# An antibody Fv against the toxin RelE

The starting design is an antibody Fv whose heavy chain (HC) makes nearly all the contacts, with the light chain (LC) at the margin. Its target is the addiction module toxin RelE from an unclassified Nostoc, or possibly one domain of it. Every structure and binding outcome here is computed, not measured.

Target: MYKIEFSPKAERAFSKLSELVREKITLKIDNLTFDPRPPGVKKLKGGKNQYRIRVENYRILYTIEDSILLILIVDLGDRKEIYKNM

Starting design: VH: EVQLVESGAEVKKPGASVKVSCKASGYNFLLYYIHWVRQAPGQRLEWMGWISPSIGVTKYSQKFQDRVTITRDTSASTAYMELSSLRSEDTAIYYCARMPGLVQRVLGLGSGSVLDYWGQGTLVTVSS VL: QSALTQPASVSGSPGQSITISCTGTSSDVEYLDYLSWFQQHPGKAPKLMLYDVSKRPSGVSSRFSGSKSGNTASLTISGLQAEDEADYYCSSYVDDGVIVFGGGTKLTVL

Folding the sequences together gives this model.
Amino acid sequence: MYKIEFSPKAERAFSKLSELVREKITLKIDNLTFDPRPPGVKKLKGGKNQYRIRVENYRILYTIEDSILLILIVDLGDRKEIYKNM
Amino acid sequence: EVQLVESGAEVKKPGASVKVSCKASGYNFLLYYIHWVRQAPGQRLEWMGWISPSIGVTKYSQKFQDRVTITRDTSASTAYMELSSLRSEDTAIYYCARMPGLVQRVLGLGSGSVLDYWGQGTLVTVSS
Amino acid sequence: QSALTQPASVSGSPGQSITISCTGTSSDVEYLDYLSWFQQHPGKAPKLMLYDVSKRPSGVSSRFSGSKSGNTASLTISGLQAEDEADYYCSSYVDDGVIVFGGGTKLTVL
């Protein structure tokens, strides 16, 4: 079972979400502990073992470190906000 | 208000099976693991296993893994524990209890990573 | 292998303070950061009194406090009252959501 950590950026973004959206994102992230590469995931280019999953109009960006069973939630937010900093 | 309501007491013969239900209300059933814990008369609490209601993944205590099956019905917000090949030593009160998922725990939301709400308990008596 | 050891019984008089210990093995010191305490009256389900060693859920009296030193966690009940007479269990969350319970401590109020 994978462990979950949040970056400070992802934690701040999570705290700004409505309660309903937080519940949906929470459920999606909790399920990553059992399957870190679920159906519908996209592996991002750039060789950093970085992934994106979707929840409605929101995106969750994360990395997987399989050797220590760790998932790091790097960023999350509305599609516009996620890509703004790229 | 958060509630976990278990099914009524059962009397069984050795070799039979029992299935206890645990109906959740007052919270989002999918966000909390359901654990099953039993207590024989005058004995300590004994952990049996858990289920993640959203995807149905389970973990069982090594002691019970050959005889216990934990399931759920998400549309009914209900978890089930079935114990087969009953013996007299399986006479106990069977509890369900909830525990937050990892995101709530990691972010320090709610009550943390604990069994914060319990069912009232289901007495299962196994007698010949 | 995770194990939690509690004394079988403790006693005290009304108004006194008492402490119940919960000792893990030395290899389990990290898991004691997730230690909880439960109170159980006869015929009732356990009630959460403390979690993460020392945090109280809403509605639990400040007479109940918790601490940890090394591989031993402690539940302290100050101003002991008759209704505190119950069984007390420590428990810890370990790898993959496995729960370990201590053997329980019967508290008698004299």

Numbering runs sequentially along each chain. CDR-H1 lies against the target's Glu23, Thr26 and Leu27, while CDR-H2 gathers around Phe34. CDR-H3 reaches between helix and strand, touching Phe6 and Phe14 and hydrogen-bonding to Asp30. Each candidate is built on the best design so far, the incumbent, and compared with it.

## CDR-H1 and CDR-H3

Q: HC Asn28 hydrogen-bonds to the target's Glu23, HC Leu30 rests on Leu27, and HC Tyr33 grazes Met1, Thr33 and Phe34. What does HC N28D + L30G + Y33F do?

A: It ranks far worse, with no reliable binding geometry. Aspartate may repel Glu23, and glycine has no side chain to cover Leu27.

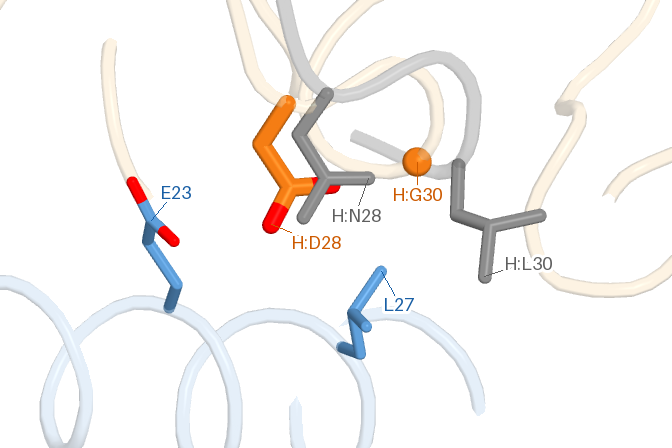
HC N28D + L30G near the target's Glu23 and Leu27, with old side chains gray, new ones orange and target residues blue. In every panel, a dashed line is a polar contact in that particular model; some don't hold up in repeat predictions, and the text doesn't count them.

Q: HC Leu102 touches the target's Ile4 and Thr33 and bonds to Asp30 through its backbone. HC Leu107 meets Phe6, Glu11 and Phe14. How does HC L102D + L107Y fare?

A: Predicted affinity is lower. Tyr107 keeps its neighbors and adds a hydrogen bond to Phe6's backbone, but Asp102 makes only glancing contacts and HC Val103 leaves Phe14. A carboxylate beside Asp30 is plausibly unfavorable.

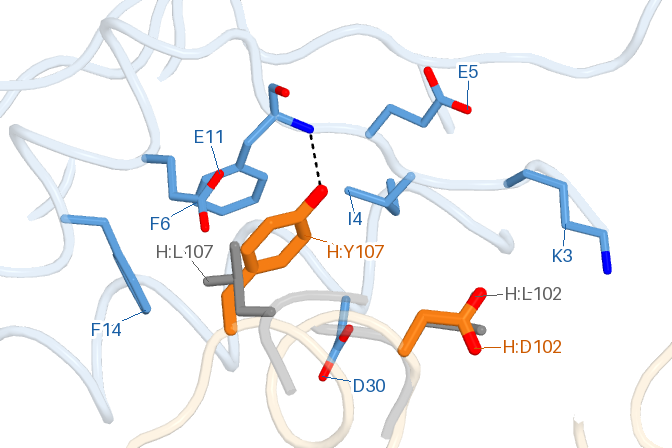
HC L102D + L107Y with the target's Ile4, Phe6, Glu11, Phe14 and Asp30.

Q: HC Tyr33 skims the target's Phe34, HC Gly101 skims Asp30, and LC Gly97 skims Met1. What about HC Y33W + HC G101D + LC G97D?

A: The complex is predicted to be greatly destabilized, and its arrangement is uncertain. Added bulk or another acid near Asp30 could be responsible.

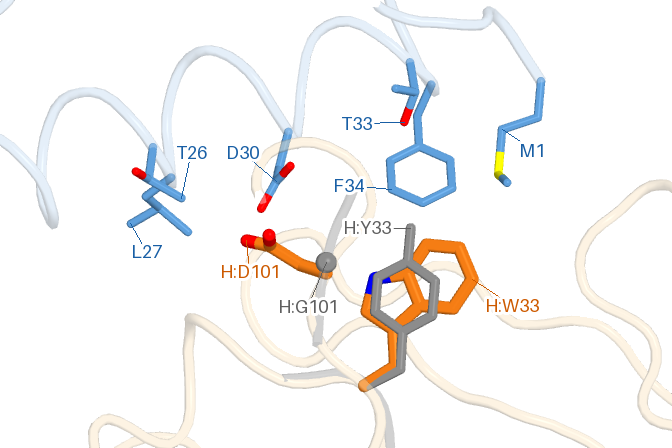
HC Y33W + G101D laid onto the incumbent's pose, near the target's Asp30, Thr33 and Phe34.

## The Phe34 edge and the Leu27 helix

Q: HC Val57 leans on the target's Phe34, while LC Leu32 has no lasting contact. What follows from HC V57K + LC L32R?

A: It ranks better and becomes the incumbent. Lys57 still meets Phe34, presumably through its hydrocarbon stem, and Arg32 stays off the target. LC Asp96 gains a hydrogen bond to Met1's backbone, and HC Leu102 trades Thr33 for Lys3. The benefit may be indirect, and neither change can claim it alone.

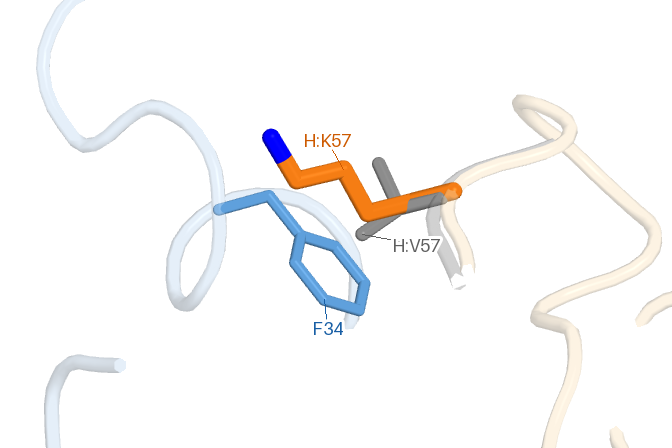
HC V57K beside the target's Phe34.

Q: HC Leu31 covers the target's Glu23, Thr26 and Leu27, and HC Gln104 brushes Thr26. How does HC L31R + Q104Y compare?

A: It is predicted to bind far worse, with no dependable pose. Arginine might seem a partner for Glu23, but this spot probably favors leucine's nonpolar shape. The tyrosine could also crowd the helix.

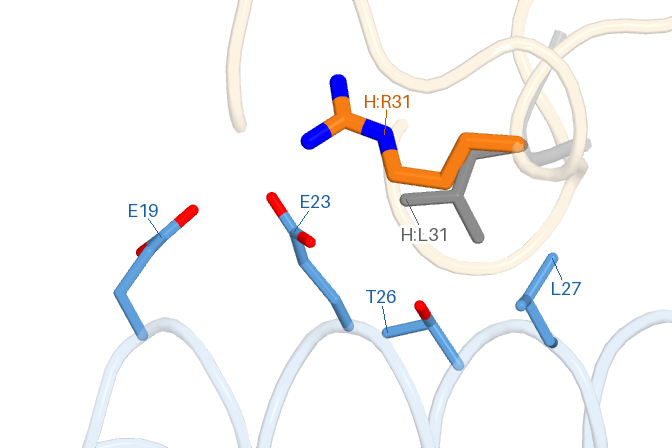
HC L31R near the target's Glu19, Glu23, Thr26 and Leu27.

Q: With HC Leu31 on that same patch and HC Val106 just reaching the target's Ile4 and Phe6, what does HC L31I + V106L bring?

A: Predicted affinity is much lower. Leu106 settles against Ile4 and Phe6, but Ile31 misses Thr26 and HC Leu102 loses Lys3. Branching nearer the backbone may spoil the fit at position 31.

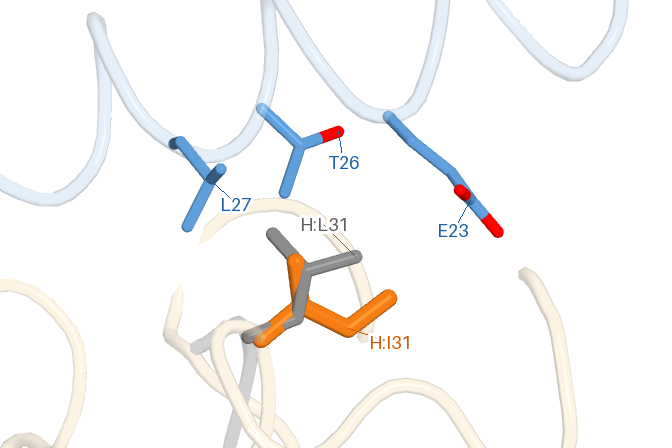
HC L31I with the target's Glu23, Thr26 and Leu27.

Q: HC Ser54 hydrogen-bonds to the target's Asn31, and HC Lys57 lies against Phe34. What happens with HC S54W + K57F?

A: The pair is predicted to be very damaging. Trp54 gives up Asn31 to touch Leu27 and bond to its backbone. Phe57 keeps Phe34, but HC Tyr33 and Ser52 lose it, suggesting that the new rings displace their neighbors.

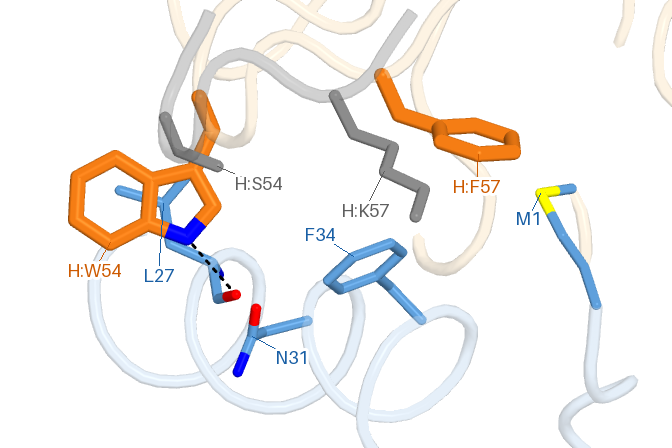
HC S54W + K57F among the target's Met1, Leu27, Asn31 and Phe34.

Q: HC Asn28 bonds to the target's Glu23, HC Ser52 touches Phe34, and LC Asp96 bonds to Met1's backbone. Where does HC N28H + HC S52N + LC D96R land?

A: It ranks worse. Asn52 retains Phe34, but His28 merely touches Glu23 and Arg96 leaves Met1. The two lost hydrogen bonds are a likely cost.

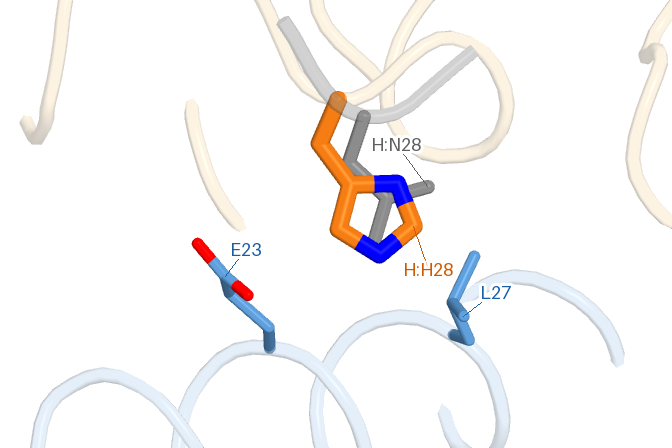
HC N28H near the target's Glu23 and Leu27.

## The aromatic patches at Phe6, Phe14 and Phe34

Q: HC Ser52 adjoins the target's Phe34, and HC Leu107 spans Phe6, Glu11 and Phe14. What is the effect of HC S52G + L107I?

A: Predicted binding is far worse. Gly52 and HC Tyr33 both lose Phe34, and Ile107 falls short of Glu11. Thinner packing at both patches may explain it.

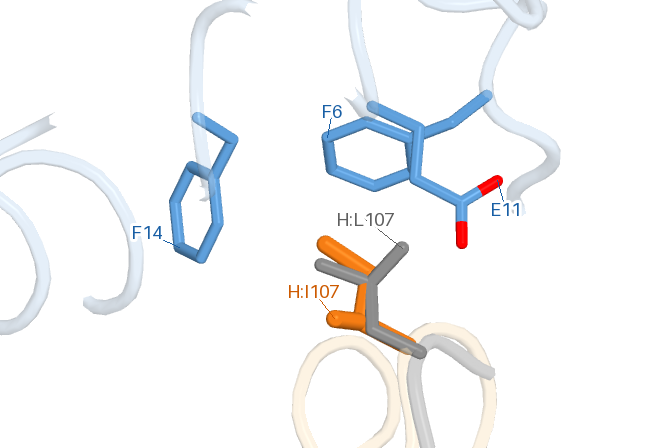
HC L107I with the target's Phe6, Glu11 and Phe14.

Q: HC Tyr33 and Lys57 both contact the target's Phe34 in the incumbent, and HC Leu107 is still in place. How about HC Y33L + K57R + L107I?

A: This candidate ranks worse. Arg57 holds Phe34, but Leu33 does not, Ile107 again misses Glu11, and LC Asp96 loses its bond to Met1. Leucine may be too short at position 33.

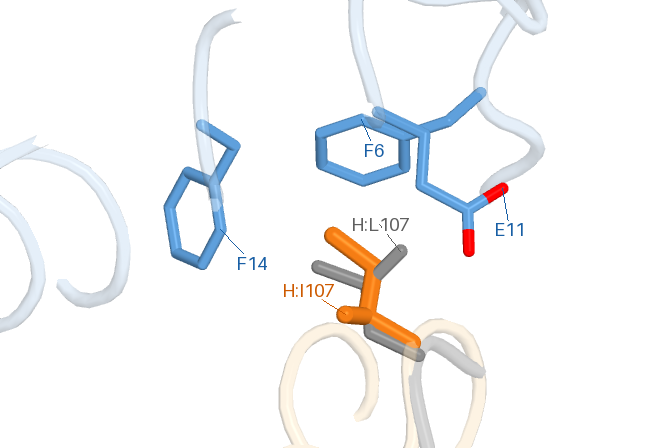
HC L107I beside the target's Phe6, Glu11 and Phe14.

Q: Starting from those same residues and contacts, what does HC Y33L + K57M + L107F give?

A: Predicted affinity is much lower. Met57 and Phe107 preserve their predecessors' contacts, while Leu33 only grazes the target's Phe34. That weaker contact may matter, but hardly explains so large a drop.

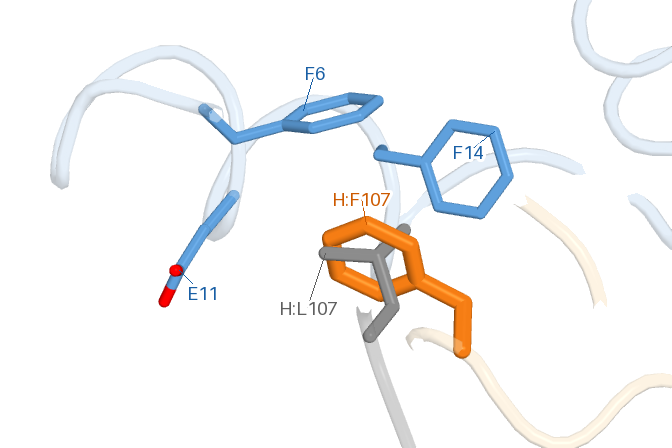
HC L107F with the target's Phe6, Glu11 and Phe14.

## The CDR-H3 groove and its surroundings

Q: HC Val103 nestles among the target's Phe6, Thr26, Ile29 and Asp30, bonding to Asp30 through its backbone. HC Asn28 holds Glu23, and HC Ser52 meets Phe34. What of HC N28A + S52L + V103P?

A: It ranks far worse and cannot be placed reliably. Proline lacks the backbone NH that probably binds Asp30, alanine cannot bond to Glu23, and leucine may crowd Phe34.

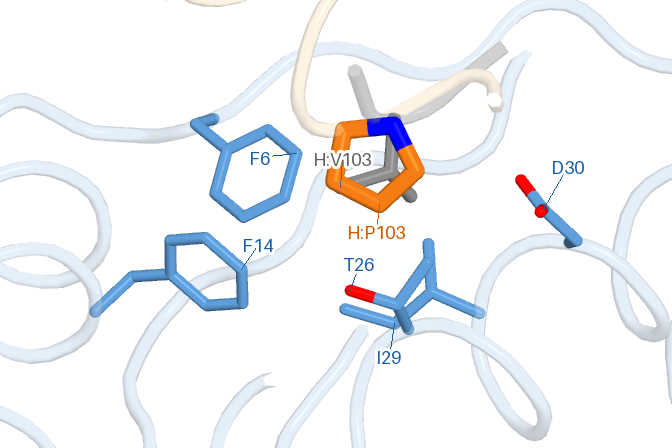
HC V103P amid the target's Phe6, Phe14, Thr26, Ile29 and Asp30.

Q: HC Tyr33 sits against the target's Phe34, and LC Leu35 makes no persistent contact. How does HC Y33F + LC L35V do?

A: It is predicted to bind better and becomes the incumbent. Phe33 keeps Phe34, and Val35 stays clear of the target, so the contacts do not explain the gain. Y33F also appeared in the first candidate, whose poor ranking may therefore owe more to the accompanying changes.

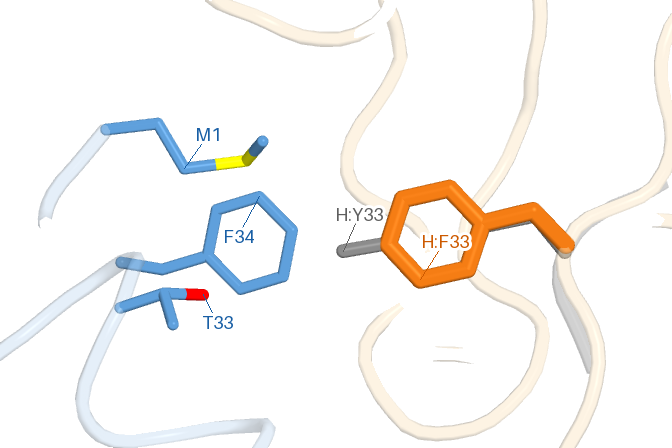
HC Y33F near the target's Met1, Thr33 and Phe34.

Q: HC Ser52 borders the target's Phe34, and HC Val103 fills the groove by Phe6, Phe14 and Ile29. What comes of HC S52L + V103R?

A: The changes are predicted to be severely damaging, leaving no trustworthy pose. A long, charged side chain probably suits this largely nonpolar groove poorly, though Leu52 may share the blame.

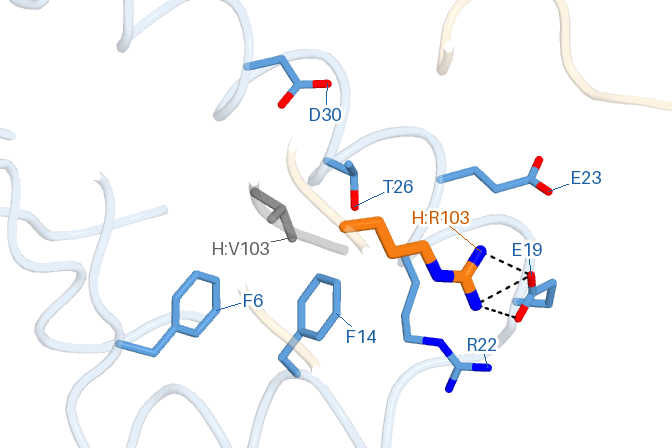
HC V103R with the target's Phe6, Phe14, Thr26 and Asp30.

Q: HC Ser52 touches the target's Phe34, HC Leu102 touches Ile4 and Thr33 and bonds to Asp30, and HC Ser111 has no regular contact. What does HC S52A + L102P + S111G do?

A: Predicted affinity is higher, and all three changes are kept. Ala52 retains Phe34, and Gly111 remains off the target. Pro102 loses the hydrogen bond but rests against Asp30 and Thr33, while HC Val106 takes up Ile4. Proline may steady the loop, although its contribution is not isolated.

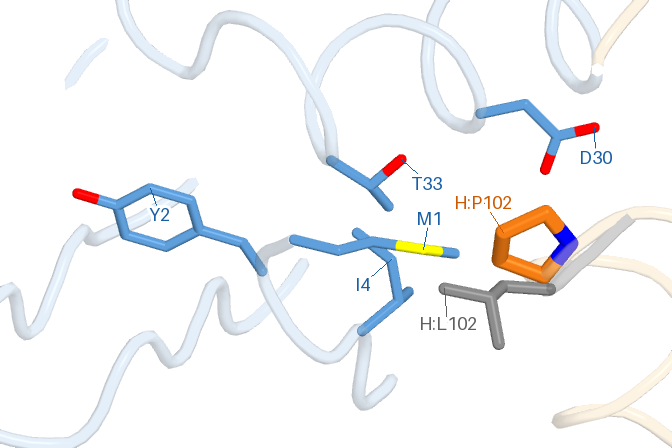
HC L102P near the target's Ile4, Asp30 and Thr33.

## What RelE wants from a binder

The best design carries HC Y33F + S52A + V57K + L102P + S111G and LC L32R + L35V. It ranks far better than the start, with a confidently predicted interface.

Final design: VH: EVQLVESGAEVKKPGASVKVSCKASGYNFLLYFIHWVRQAPGQRLEWMGWIAPSIGKTKYSQKFQDRVTITRDTSASTAYMELSSLRSEDTAIYYCARMPGPVQRVLGLGGGSVLDYWGQGTLVTVSS VL: QSALTQPASVSGSPGQSITISCTGTSSDVEYRDYVSWFQQHPGKAPKLMLYDVSKRPSGVSSRFSGSKSGNTASLTISGLQAEDEADYYCSSYVDDGVIVFGGGTKLTVL

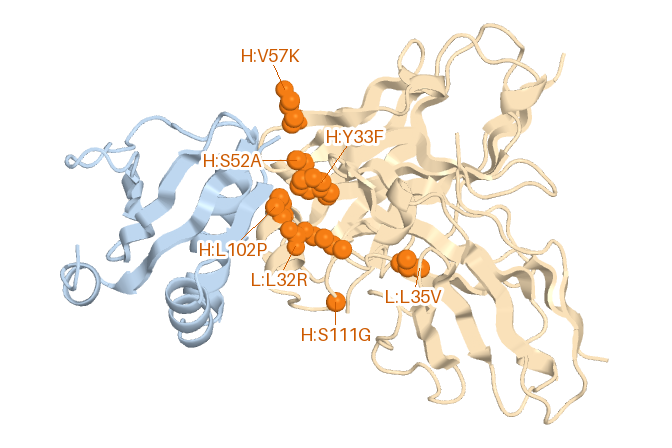
The final complex, with the target pale blue, the binder pale orange and side chains that differ from the start as orange spheres.

Because changes came in groups, single-position preferences are inferences. The predictions favor a compact nonpolar HC Val103 in the groove, with its backbone bond to the target's Asp30, and HC Leu107 across Phe6, Glu11 and Phe14. Along the helix, they favor leucines at HC 30 and 31, with HC Asn28 and Ser54 hydrogen-bonding to Glu23 and Asn31.

Around the target's Phe34, they favor HC Phe33, a small side chain at HC 52, and the contacts of HC Trp50, Ile55 and Lys57. Proline is accommodated at HC 102.

They disfavor designs with acids near Glu23 or Asp30, proline or arginine at HC 103, extra bulk in CDR-H2, or even isoleucine in place of HC Leu31 or Leu107.